The target is a PPOX class probable F420-dependent enzyme from Actinomycetes; the sequence shown may be one domain of it.
Target sequence: MSAPPSRVEAFLSGPQPATLTTLRPDGSPHVVPVRFTWDGPAGRARVLTRAPSRKARNLTFRQGGRAALCQAEGFRWVTLEGVATVSADPERVAEAARRYTERYGSPPPDPLDRVVIEIAVDRVMNLNL
Starting binder, a minibinder of 63 residues: MSKKIIEIFFYDEDEYVVQLYEKKENGEVKTLLQLSFESYEDALKVFNILVKKFPDAEVKKLA

The predicted pose of the binder on its target:
């Protein structure tokens, strides 16, 4: 995937949270606020969570589950969509924690069951940036 | 020189987090206290105690 325009990259670099949408096994939407990070060169978004959380389980019950992140500030917004995986790998979790701290200026929670949702973004939508 | 920050935020379903951390001039972040609560009301009580105990700390309320 090619990199998004620079205005999109700038918007996503700010410390705003987003909503994460995943689908429950019955197809109904699960939407919650999350903090996330955007890795433009890799085309990847990351969300730290706990392994038993609804959002993580929504992405592990079936391979190839999709997720969407929407960061909105009034009428300015970006939506990132793609195929998501969940990983407990210590190096992937540590990278997500470092990026989280850089973006938000605060350390992420460090629970024993911490995992990272990695979204391979294949669709970007935006307006008013 | 370092700066203390007190933060309250939603982390996960039924989990509200209160953090006290220290940010150094070189960008290093050291967690001094991190507590999780199922209720916002309990988290807010602890958050308010920390704000009173550390009057010079920066206060953040985030999503």
């Amino acid at each position: 995937m090619s990199a998004p325009p620079s205005r999109v990259e700038a918007f996503l670099s700010g410390p705003q949270p987003a909503t994460l949408t995943t689908l429950r096994p019955d197809g109904s939407p699960h939407v919650v606020p999350v903090r996330f990070t955007w890795d433009g060169p890799a085309g990847r978004a990351r969300v730290l969570t706990r392994a038993p959380s609804r959002k993580a389980r929504n992405l592990t019950f079936r391979q190839g589950g999709r997720a969407a992140l929407c960061q909105a500030e009034g009428f300015r917004w970006v939506t990132l969509e793609g195929v998501a995986t969940v990983s407990a790998d210590p190096e992937r979790v540590a990278e997500a924690a470092r990026r989280y701290t850089e973006r938000y200026g605060s350390p992420p929670p460090d629970p024993l069951d911490r995992v990272v949702i990695e979204i391979a973004v294949d669709r970007v939508m935006n307006l008013n940036l | 020189m370092s700066k203390k920050i007190i933060e309250i935020f939603f982390y996960d379903e039924d989990e509200y987090v209160v953090q006290l951390y220290e940010k150094k001039e070189n960008g290093e972040v050291k967690t001094l206290l991190q507590l999780s609560f199922e209720s916002y009301e309990d988290a807010l009580k602890v958050f308010n105690i920390l704000v009173k105990k550390f009057p010079d700390a920066e206060v953040k309320k985030l999503a």
Both the structures and the effects on binding described here are computed, read from predicted models of the interface, and none has been measured.

The first mutant is F9L/Y11W, two replacements on the binder's first strand. In the parent sequence, F9 lies against the target's R35 and P109, and Y11 against the target's L48 and P109. Tell me whether the F9L/Y11W mutant is predicted to gain or lose affinity for the target.

Result: It is predicted to gain affinity, by a plain margin, and both replacements carry forward. W11 now covers the target's L48, T49 and P109, and its backbone hydrogen-bonds to the target's K55. L9 makes only light contact with the target's Y100 and P109. The larger aromatic surface of W11 probably helps, but the two replacements are not tested apart.

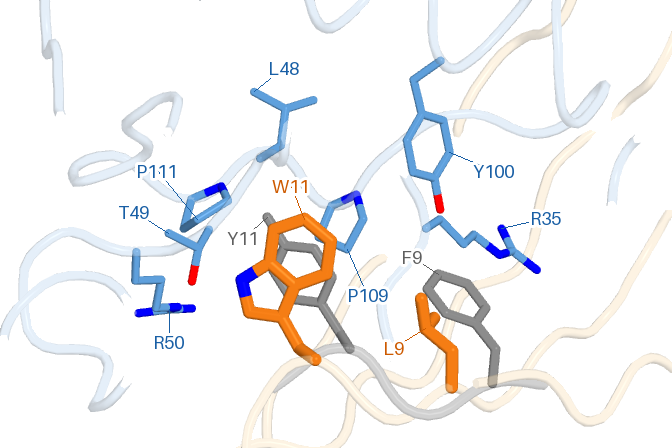
Close-up of Y11W and F9L, with the old side chains gray, the new ones orange and the target's residues, among them R35, L48, T49 and P109, blue. These views use one predicted model apiece and draw its polar contacts as dashes; only those that persist from model to model count as bonds in the text.

E7R/L9F also falls on strand 1. E7 forms a salt bridge with the target's R35, while L9 lightly touches the target's Y100 and P109. Could you kindly advise me whether E7R/L9F is predicted to weaken or strengthen the binder's grip on the target?

Result: It is predicted to weaken it, plainly, so the parent sequence stays as it was. The model gives no reliable placement for either new side chain. A likely reason is charge: R7 would put a positive group where E7 had paired with the target's positive R35. How much L9F matters cannot be separated.

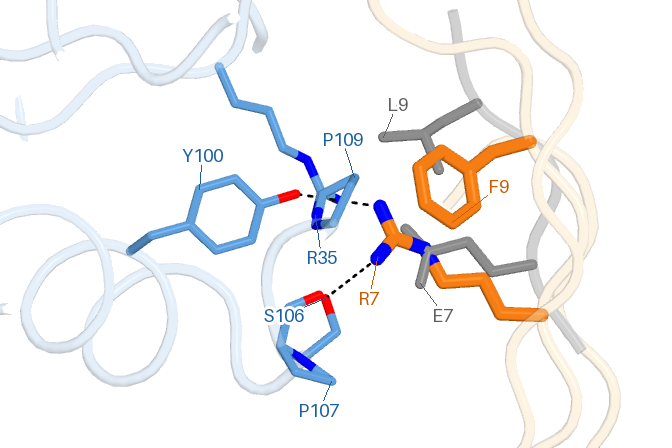
Close-up of E7R and L9F beside the target's R35, Y100, S106, P107 and P109.

Q19Y/T31S/Q34Y changes one residue on strand 2 and two on strand 3. The side chain of Q19 hydrogen-bonds to the backbone of the target's P107. That of Q34 does the same with the backbone of the target's P108 and D110, and also rests on P109. T31 only grazes the target's P107. Could you please describe how this mutant is predicted to fare against the parent sequence?

Result: It is predicted to fare worse, and is set aside. None of the three new side chains has a trustworthy position in the model. Both glutamines offer a polar amide to the target's backbone, and tyrosine may not replace those bonds, though the three changes came together.

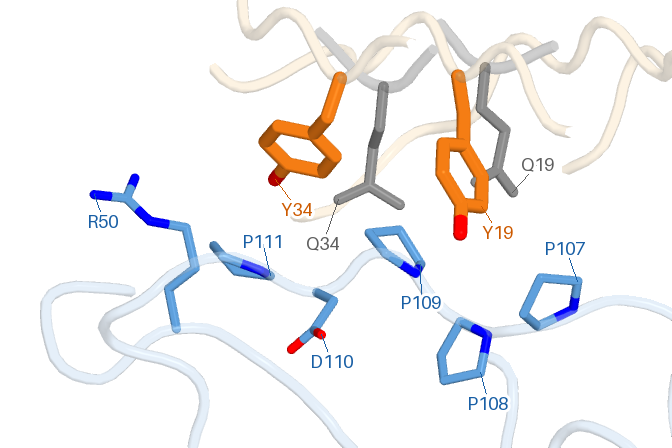
Close-up of Q34Y and Q19Y near the target's R50, P107, P108, P109, D110 and P111.

In E7K/W11F/L62R, E7 starts out paired with the target's R35, W11 covers the target's L48, T49 and P109 with a backbone hydrogen bond to K55, and L62, in the loop near the binder's end, brushes the target's R35. Is the mutant predicted to gain or lose affinity?

Result: It is predicted to lose affinity, by a large margin, and the parent sequence is kept. The new contacts cannot be read with confidence. K7 and R62 both bring positive charge towards the target's R35, so repulsion is a plausible cause. The smaller F11 may add to the loss.

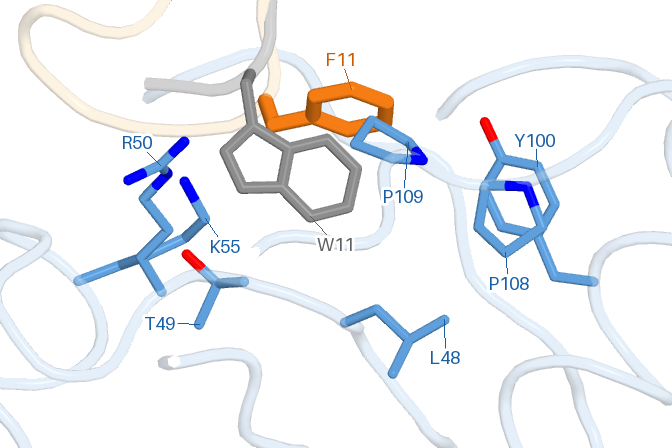
Close-up of W11F, laid onto the earlier design's pose, with the target's L48, T49, R50, K55, Y100, P108 and P109.

E13L/K23Q/Q34I touches three regions. E13, in the loop after strand 1, lightly meets the target's R24 and H30. K23, on strand 2, just reaches the target's G105. Q34, on strand 3, hydrogen-bonds to the backbone of the target's P108 and D110 and rests on P109. Is the binder's grip predicted to weaken or strengthen?

Result: It is predicted to weaken, plainly, and nothing carries forward. No new side chain is placed reliably. Isoleucine cannot hydrogen-bond through its side chain, so I34 would give up the bonds Q34 made. That may explain part of the loss, but the other two replacements could contribute.

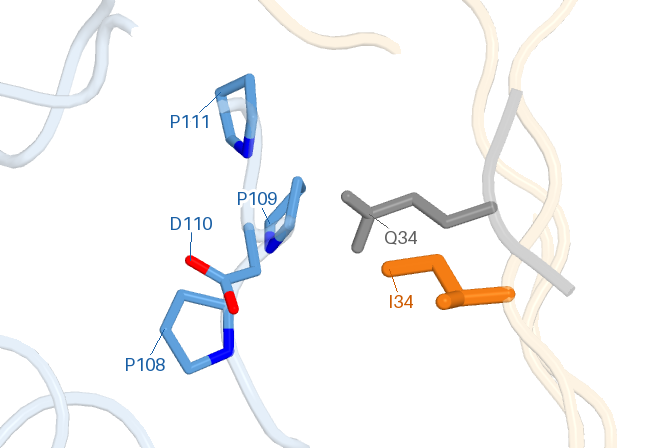
Close-up of Q34I near the target's P108, P109, D110 and P111.

W11Y/D12E/Q19Y alters two neighbours on strand 1 and one residue on strand 2. W11 covers the target's L48, T49 and P109. D12 forms a salt bridge with the target's K55 and both hydrogen-bonds to and rests on S53. Q19 holds the backbone of the target's P107. How is this mutant predicted to fare against the parent sequence?

Result: It is predicted to fare much worse, and the parent sequence is retained. The model is unsure of all three new side chains. D12E keeps the negative charge but lengthens the side chain, so size may matter beside the target's S53 and K55. No single replacement can be blamed.

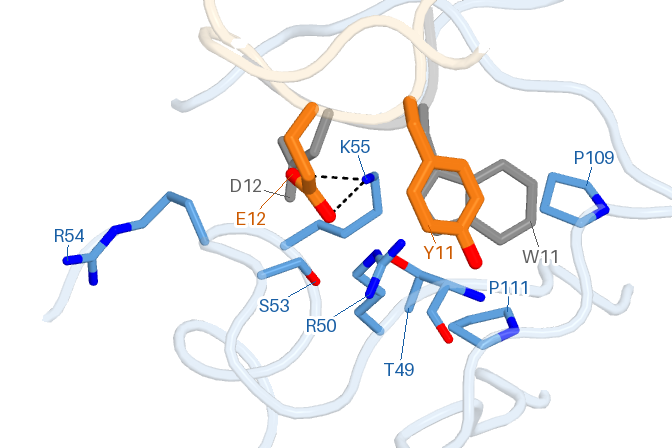
Close-up of W11Y and D12E with the target's T49, R50, S53, R54, K55, P109 and P111.

E7P is a single replacement on strand 1, where E7 makes a salt bridge with the target's R35. Tell me whether the E7P mutant is predicted to gain or lose affinity.

Result: It is predicted to lose affinity, by a large margin, so E7 stays. The new pose is not dependable. Proline has no charge to offer the target's R35, and it also fits poorly within a strand. Either could be the reason, and here no other replacement shares the blame.

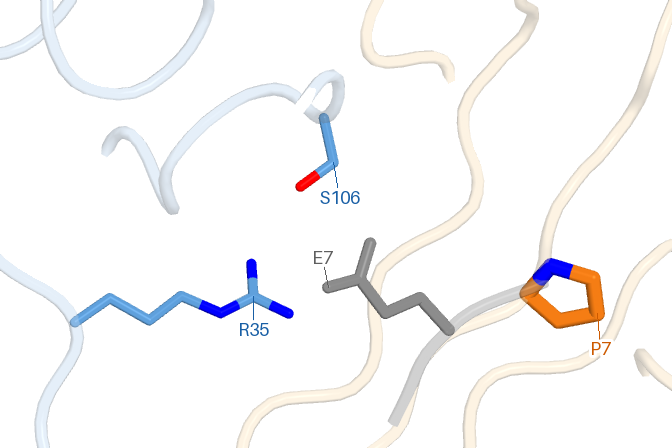
Close-up of E7P, laid onto the earlier design's pose, with the target's R35 and S106.

In W11F/E13P/L62D, W11 again starts against the target's L48, T49 and P109, with its backbone bonded to K55. E13 has slight contact with the target's R24 and H30, and L62 with R35. Is this mutant predicted to weaken or strengthen the binder's grip?

Result: Neither; the predicted grip is essentially unchanged, and the parent sequence remains in place. F11 keeps only the contact with the target's P109, P13 has no lasting contact, and D62 still just brushes R35. Q19 now rests on the target's P107, while D12 no longer rests on S53. Small gains and losses may cancel, but the contacts do not settle it.

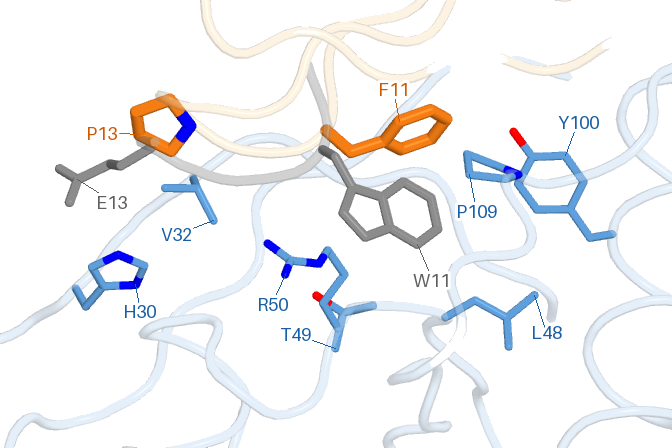
Close-up of W11F and E13P with the target's H30, V32, L48, T49, R50, Y100 and P109.

E15K/Y21A changes two strand 2 residues. E15 lies along the target's R50 and forms a salt bridge with it. Y21 rests on the target's S106 and P107. How is the mutant predicted to fare against the parent sequence?

Result: It is predicted to fare worse, and is not carried forward. Neither new side chain is modelled with confidence. K15 would set a positive charge against the target's R50, and A21 would leave little surface for S106 and P107. Both are plausible reasons, and they cannot be weighed separately.

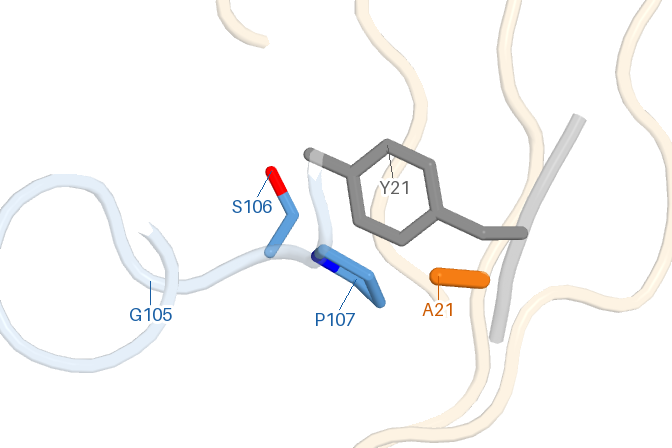
Close-up of Y21A with the target's G105, S106 and P107.

E13H is a lone replacement in the loop after strand 1, where E13 has light contact with the target's R24 and H30. Is affinity predicted to rise or fall?

Result: It is predicted to fall, plainly, and E13 is kept. H13 finds no stable partner on the target, and D12 no longer rests on S53. Yet E7 gains a hydrogen bond to the target's S106, W11 reaches P111 and Q19 reaches P107. The listed contacts do not explain the drop.

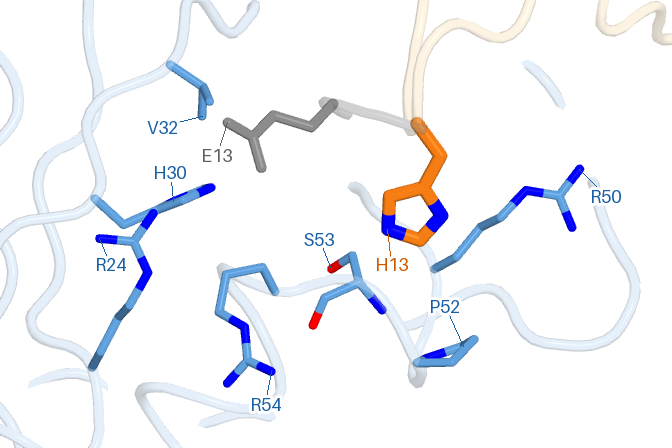
Close-up of E13H with the target's R24, H30, V32, R50, P52, S53 and R54.

W11F/V17D pairs a strand 1 replacement with one on strand 2. W11 covers the target's L48, T49 and P109 and makes its backbone bond to K55, while V17 sits against the target's P109. Is the binder's grip predicted to weaken or strengthen?

Result: It is predicted to weaken, plainly, and both original residues stay. The new side chains have no dependable position. A charged D17 is a poor match for the nonpolar surface of the target's P109, which probably counts against it, although W11F was changed at the same time.

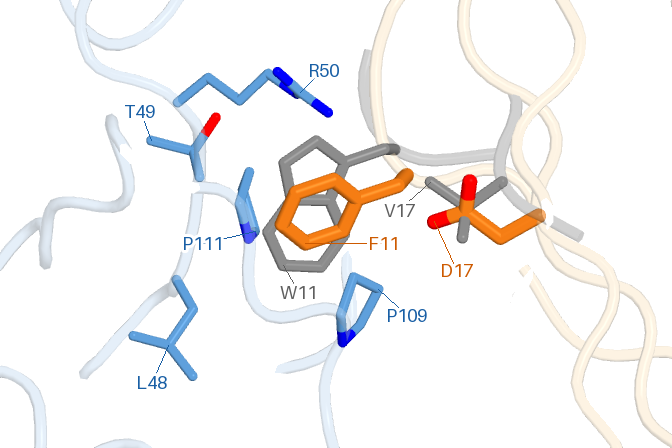
Close-up of W11F and V17D with the target's L48, T49, R50, P109 and P111.

In Q19W/L62D, Q19 begins with its side chain hydrogen-bonded to the backbone of the target's P107, and L62 just reaches the target's R35. How is the mutant predicted to fare against the parent sequence?

Result: It is predicted to fare worse, so neither replacement is kept. Their new contacts are too uncertain to read. Tryptophan is much bulkier than glutamine and may not restore the bond to the target's P107, but L62D changed too.

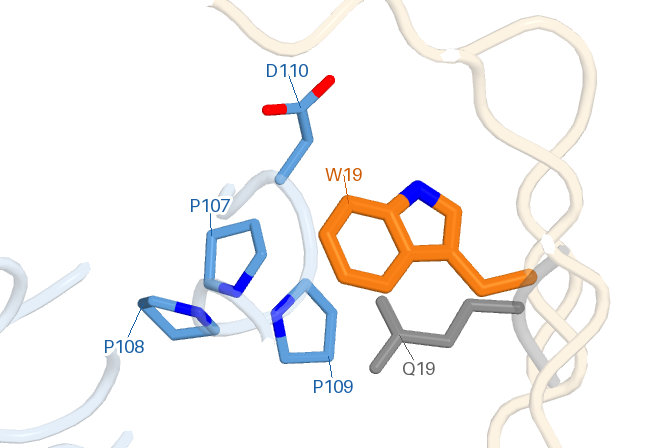
Close-up of Q19W with the target's P107, P108, P109 and D110.

F10E stands alone on strand 1, where F10 lies against the target's V32 and P33. Tell me whether the F10E mutant is predicted to gain or lose affinity.

Result: Neither; predicted affinity is about unchanged, and the parent sequence keeps F10. E10 holds no steady contact with the target. Elsewhere, W11 gains the target's Y100 but loses T49, Q19 gains P107, and D12 loses S53. The nonpolar contact of F10 may therefore contribute little by itself.

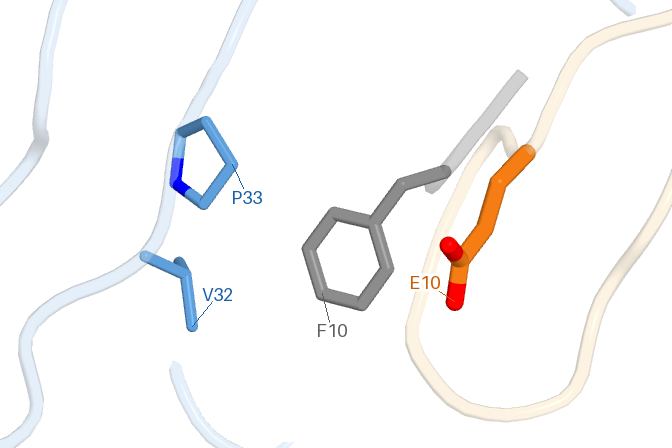
Close-up of F10E with the target's V32 and P33.

V17F is another single replacement, in strand 2, where V17 sits against the target's P109. Is it predicted to weaken or strengthen the binder's grip on the target?

Result: It is predicted to strengthen it, by a large margin, and F17 joins the parent sequence. F17 covers the target's P111 as well as P109. W11 also reaches P111 and R114, and D12 gains a hydrogen bond to H30, while Q34 loses its bond to the backbone of P108. A larger aromatic side chain on these prolines is the likely reason.

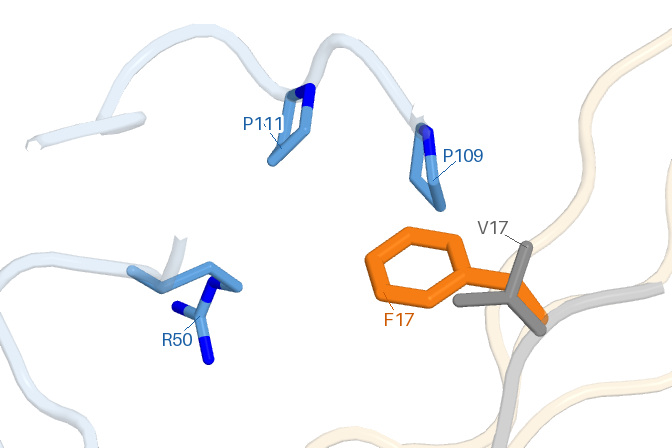
Close-up of V17F with the target's R50, P109 and P111.

Y21F/V29L/L62D spans strand 2, strand 3 and the loop near the binder's end. Y21 rests on the target's S106 and P107, V29 on P107, and L62 on R35. How is this mutant predicted to fare against the parent sequence?

Result: It is predicted to fare better, plainly, and all three replacements carry forward. F21 keeps both of its contacts, L29 adds the target's S106, and D62 forms a salt bridge with R35. K60 gains a hydrogen bond to the backbone of the target's Y104, while E13 loses R54 and A63 loses P33. Opposite charges at D62 and R35 probably help, but the three replacements share the credit.

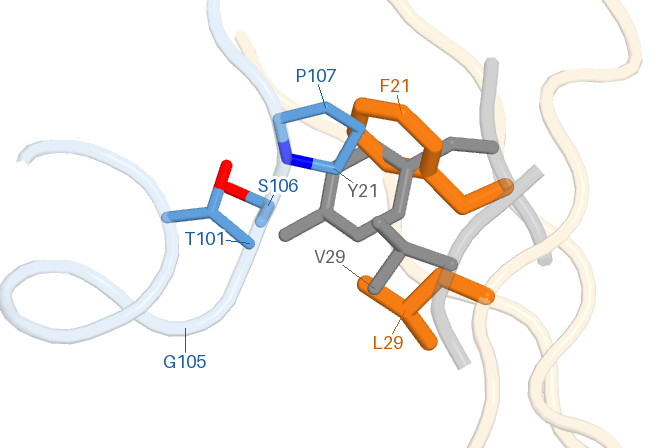
Close-up of Y21F and V29L with the target's T101, G105, S106 and P107.

In F21L/K60M, F21 rests on the target's S106 and P107, and K60, on strand 4, hydrogen-bonds through its side chain to the backbone of the target's Y104. Is affinity predicted to rise or fall?

Result: It is predicted to fall, by a large margin, and the parent sequence is unchanged. L21 keeps P107 but loses S106. M60 only skims the target's R35, Y104 and S106, and methionine cannot replace the lysine's hydrogen bond. E13 gains contacts with H30 and R54, while E15 no longer lies along R50. Either replacement could be responsible.

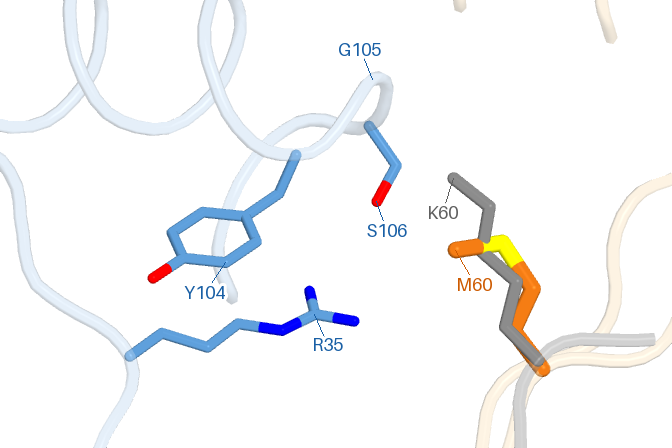
Close-up of K60M with the target's R35, Y104, G105 and S106.

E13A trims the loop residue after strand 1, where E13 lightly meets the target's R24, H30 and R54. Is the binder's grip predicted to weaken or strengthen?

Result: It is predicted to weaken greatly, and E13 stays. A13 has no lasting contact. W11 also loses the target's R50, P111 and R114, which may account for much of the drop, although D62 now rests on R35 as well as pairing with it. Why so small a change next door should disturb W11 is not clear from the contacts.

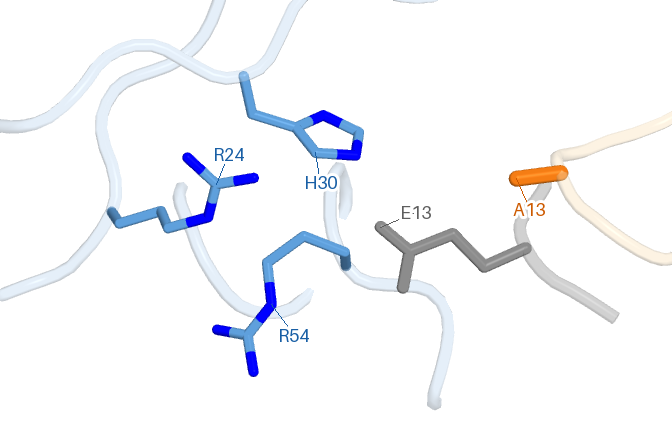
Close-up of E13A with the target's R24, H30 and R54.

The best design is therefore the parent sequence that entered the last comparison. It carries F9L, Y11W, V17F, Y21F, V29L and L62D, and is predicted to bind far better than the starting binder.
Final sequence: MSKKIIEILFWDEDEYFVQLFEKKENGELKTLLQLSFESYEDALKVFNILVKKFPDAEVKKDA

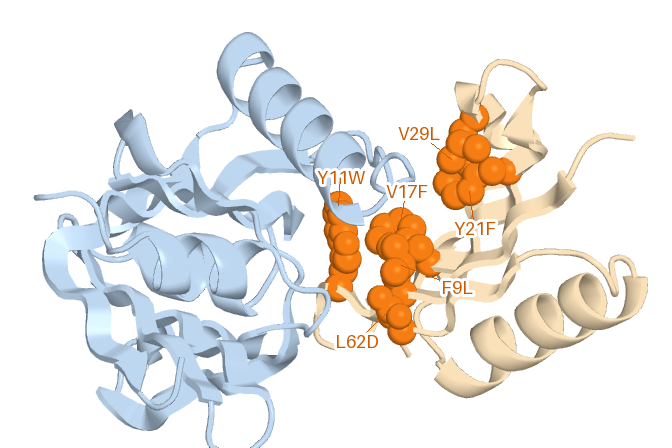
The whole final complex, with the target pale blue, the binder pale orange and the side chains that differ from the start shown as orange spheres.

What does this target want from a binder? The predictions favor broad nonpolar side chains over the target's prolines. Position 17 gives the clearest case: phenylalanine, tested alone, improves on valine across P109 and P111. Tryptophan at 11 sits in the same region and touches L48, T49, R50 and R114 too, but it arrived with F9L, and W11F was tolerated in one combination. Phenylalanine at 21 and leucine at 29 suit S106 and P107, though they were introduced together.

The predictions also favor negative charge facing the target's positive residues: E7 and D62 towards R35, D12 towards K55, and E15 towards R50. E7 has the strongest support, since all three of its replacements fared worse, one of them alone. D62 is less certain, because L62D appeared in mutants that fared better, worse and about the same. At 13, glutamate is the safer choice: histidine and alanine each fared worse alone, although proline was tolerated in one combination.

Side chains that can hydrogen-bond to the target's backbone appear useful at 19, 34 and 60, where Q19 meets P107, Q34 meets D110 and K60 meets Y104. Every replacement there fared worse, but always alongside others.

What to avoid is positive charge near R35 or R50, proline at 7, and probably a charged residue at 17. Position 10 looks more forgiving, since F10E changed little.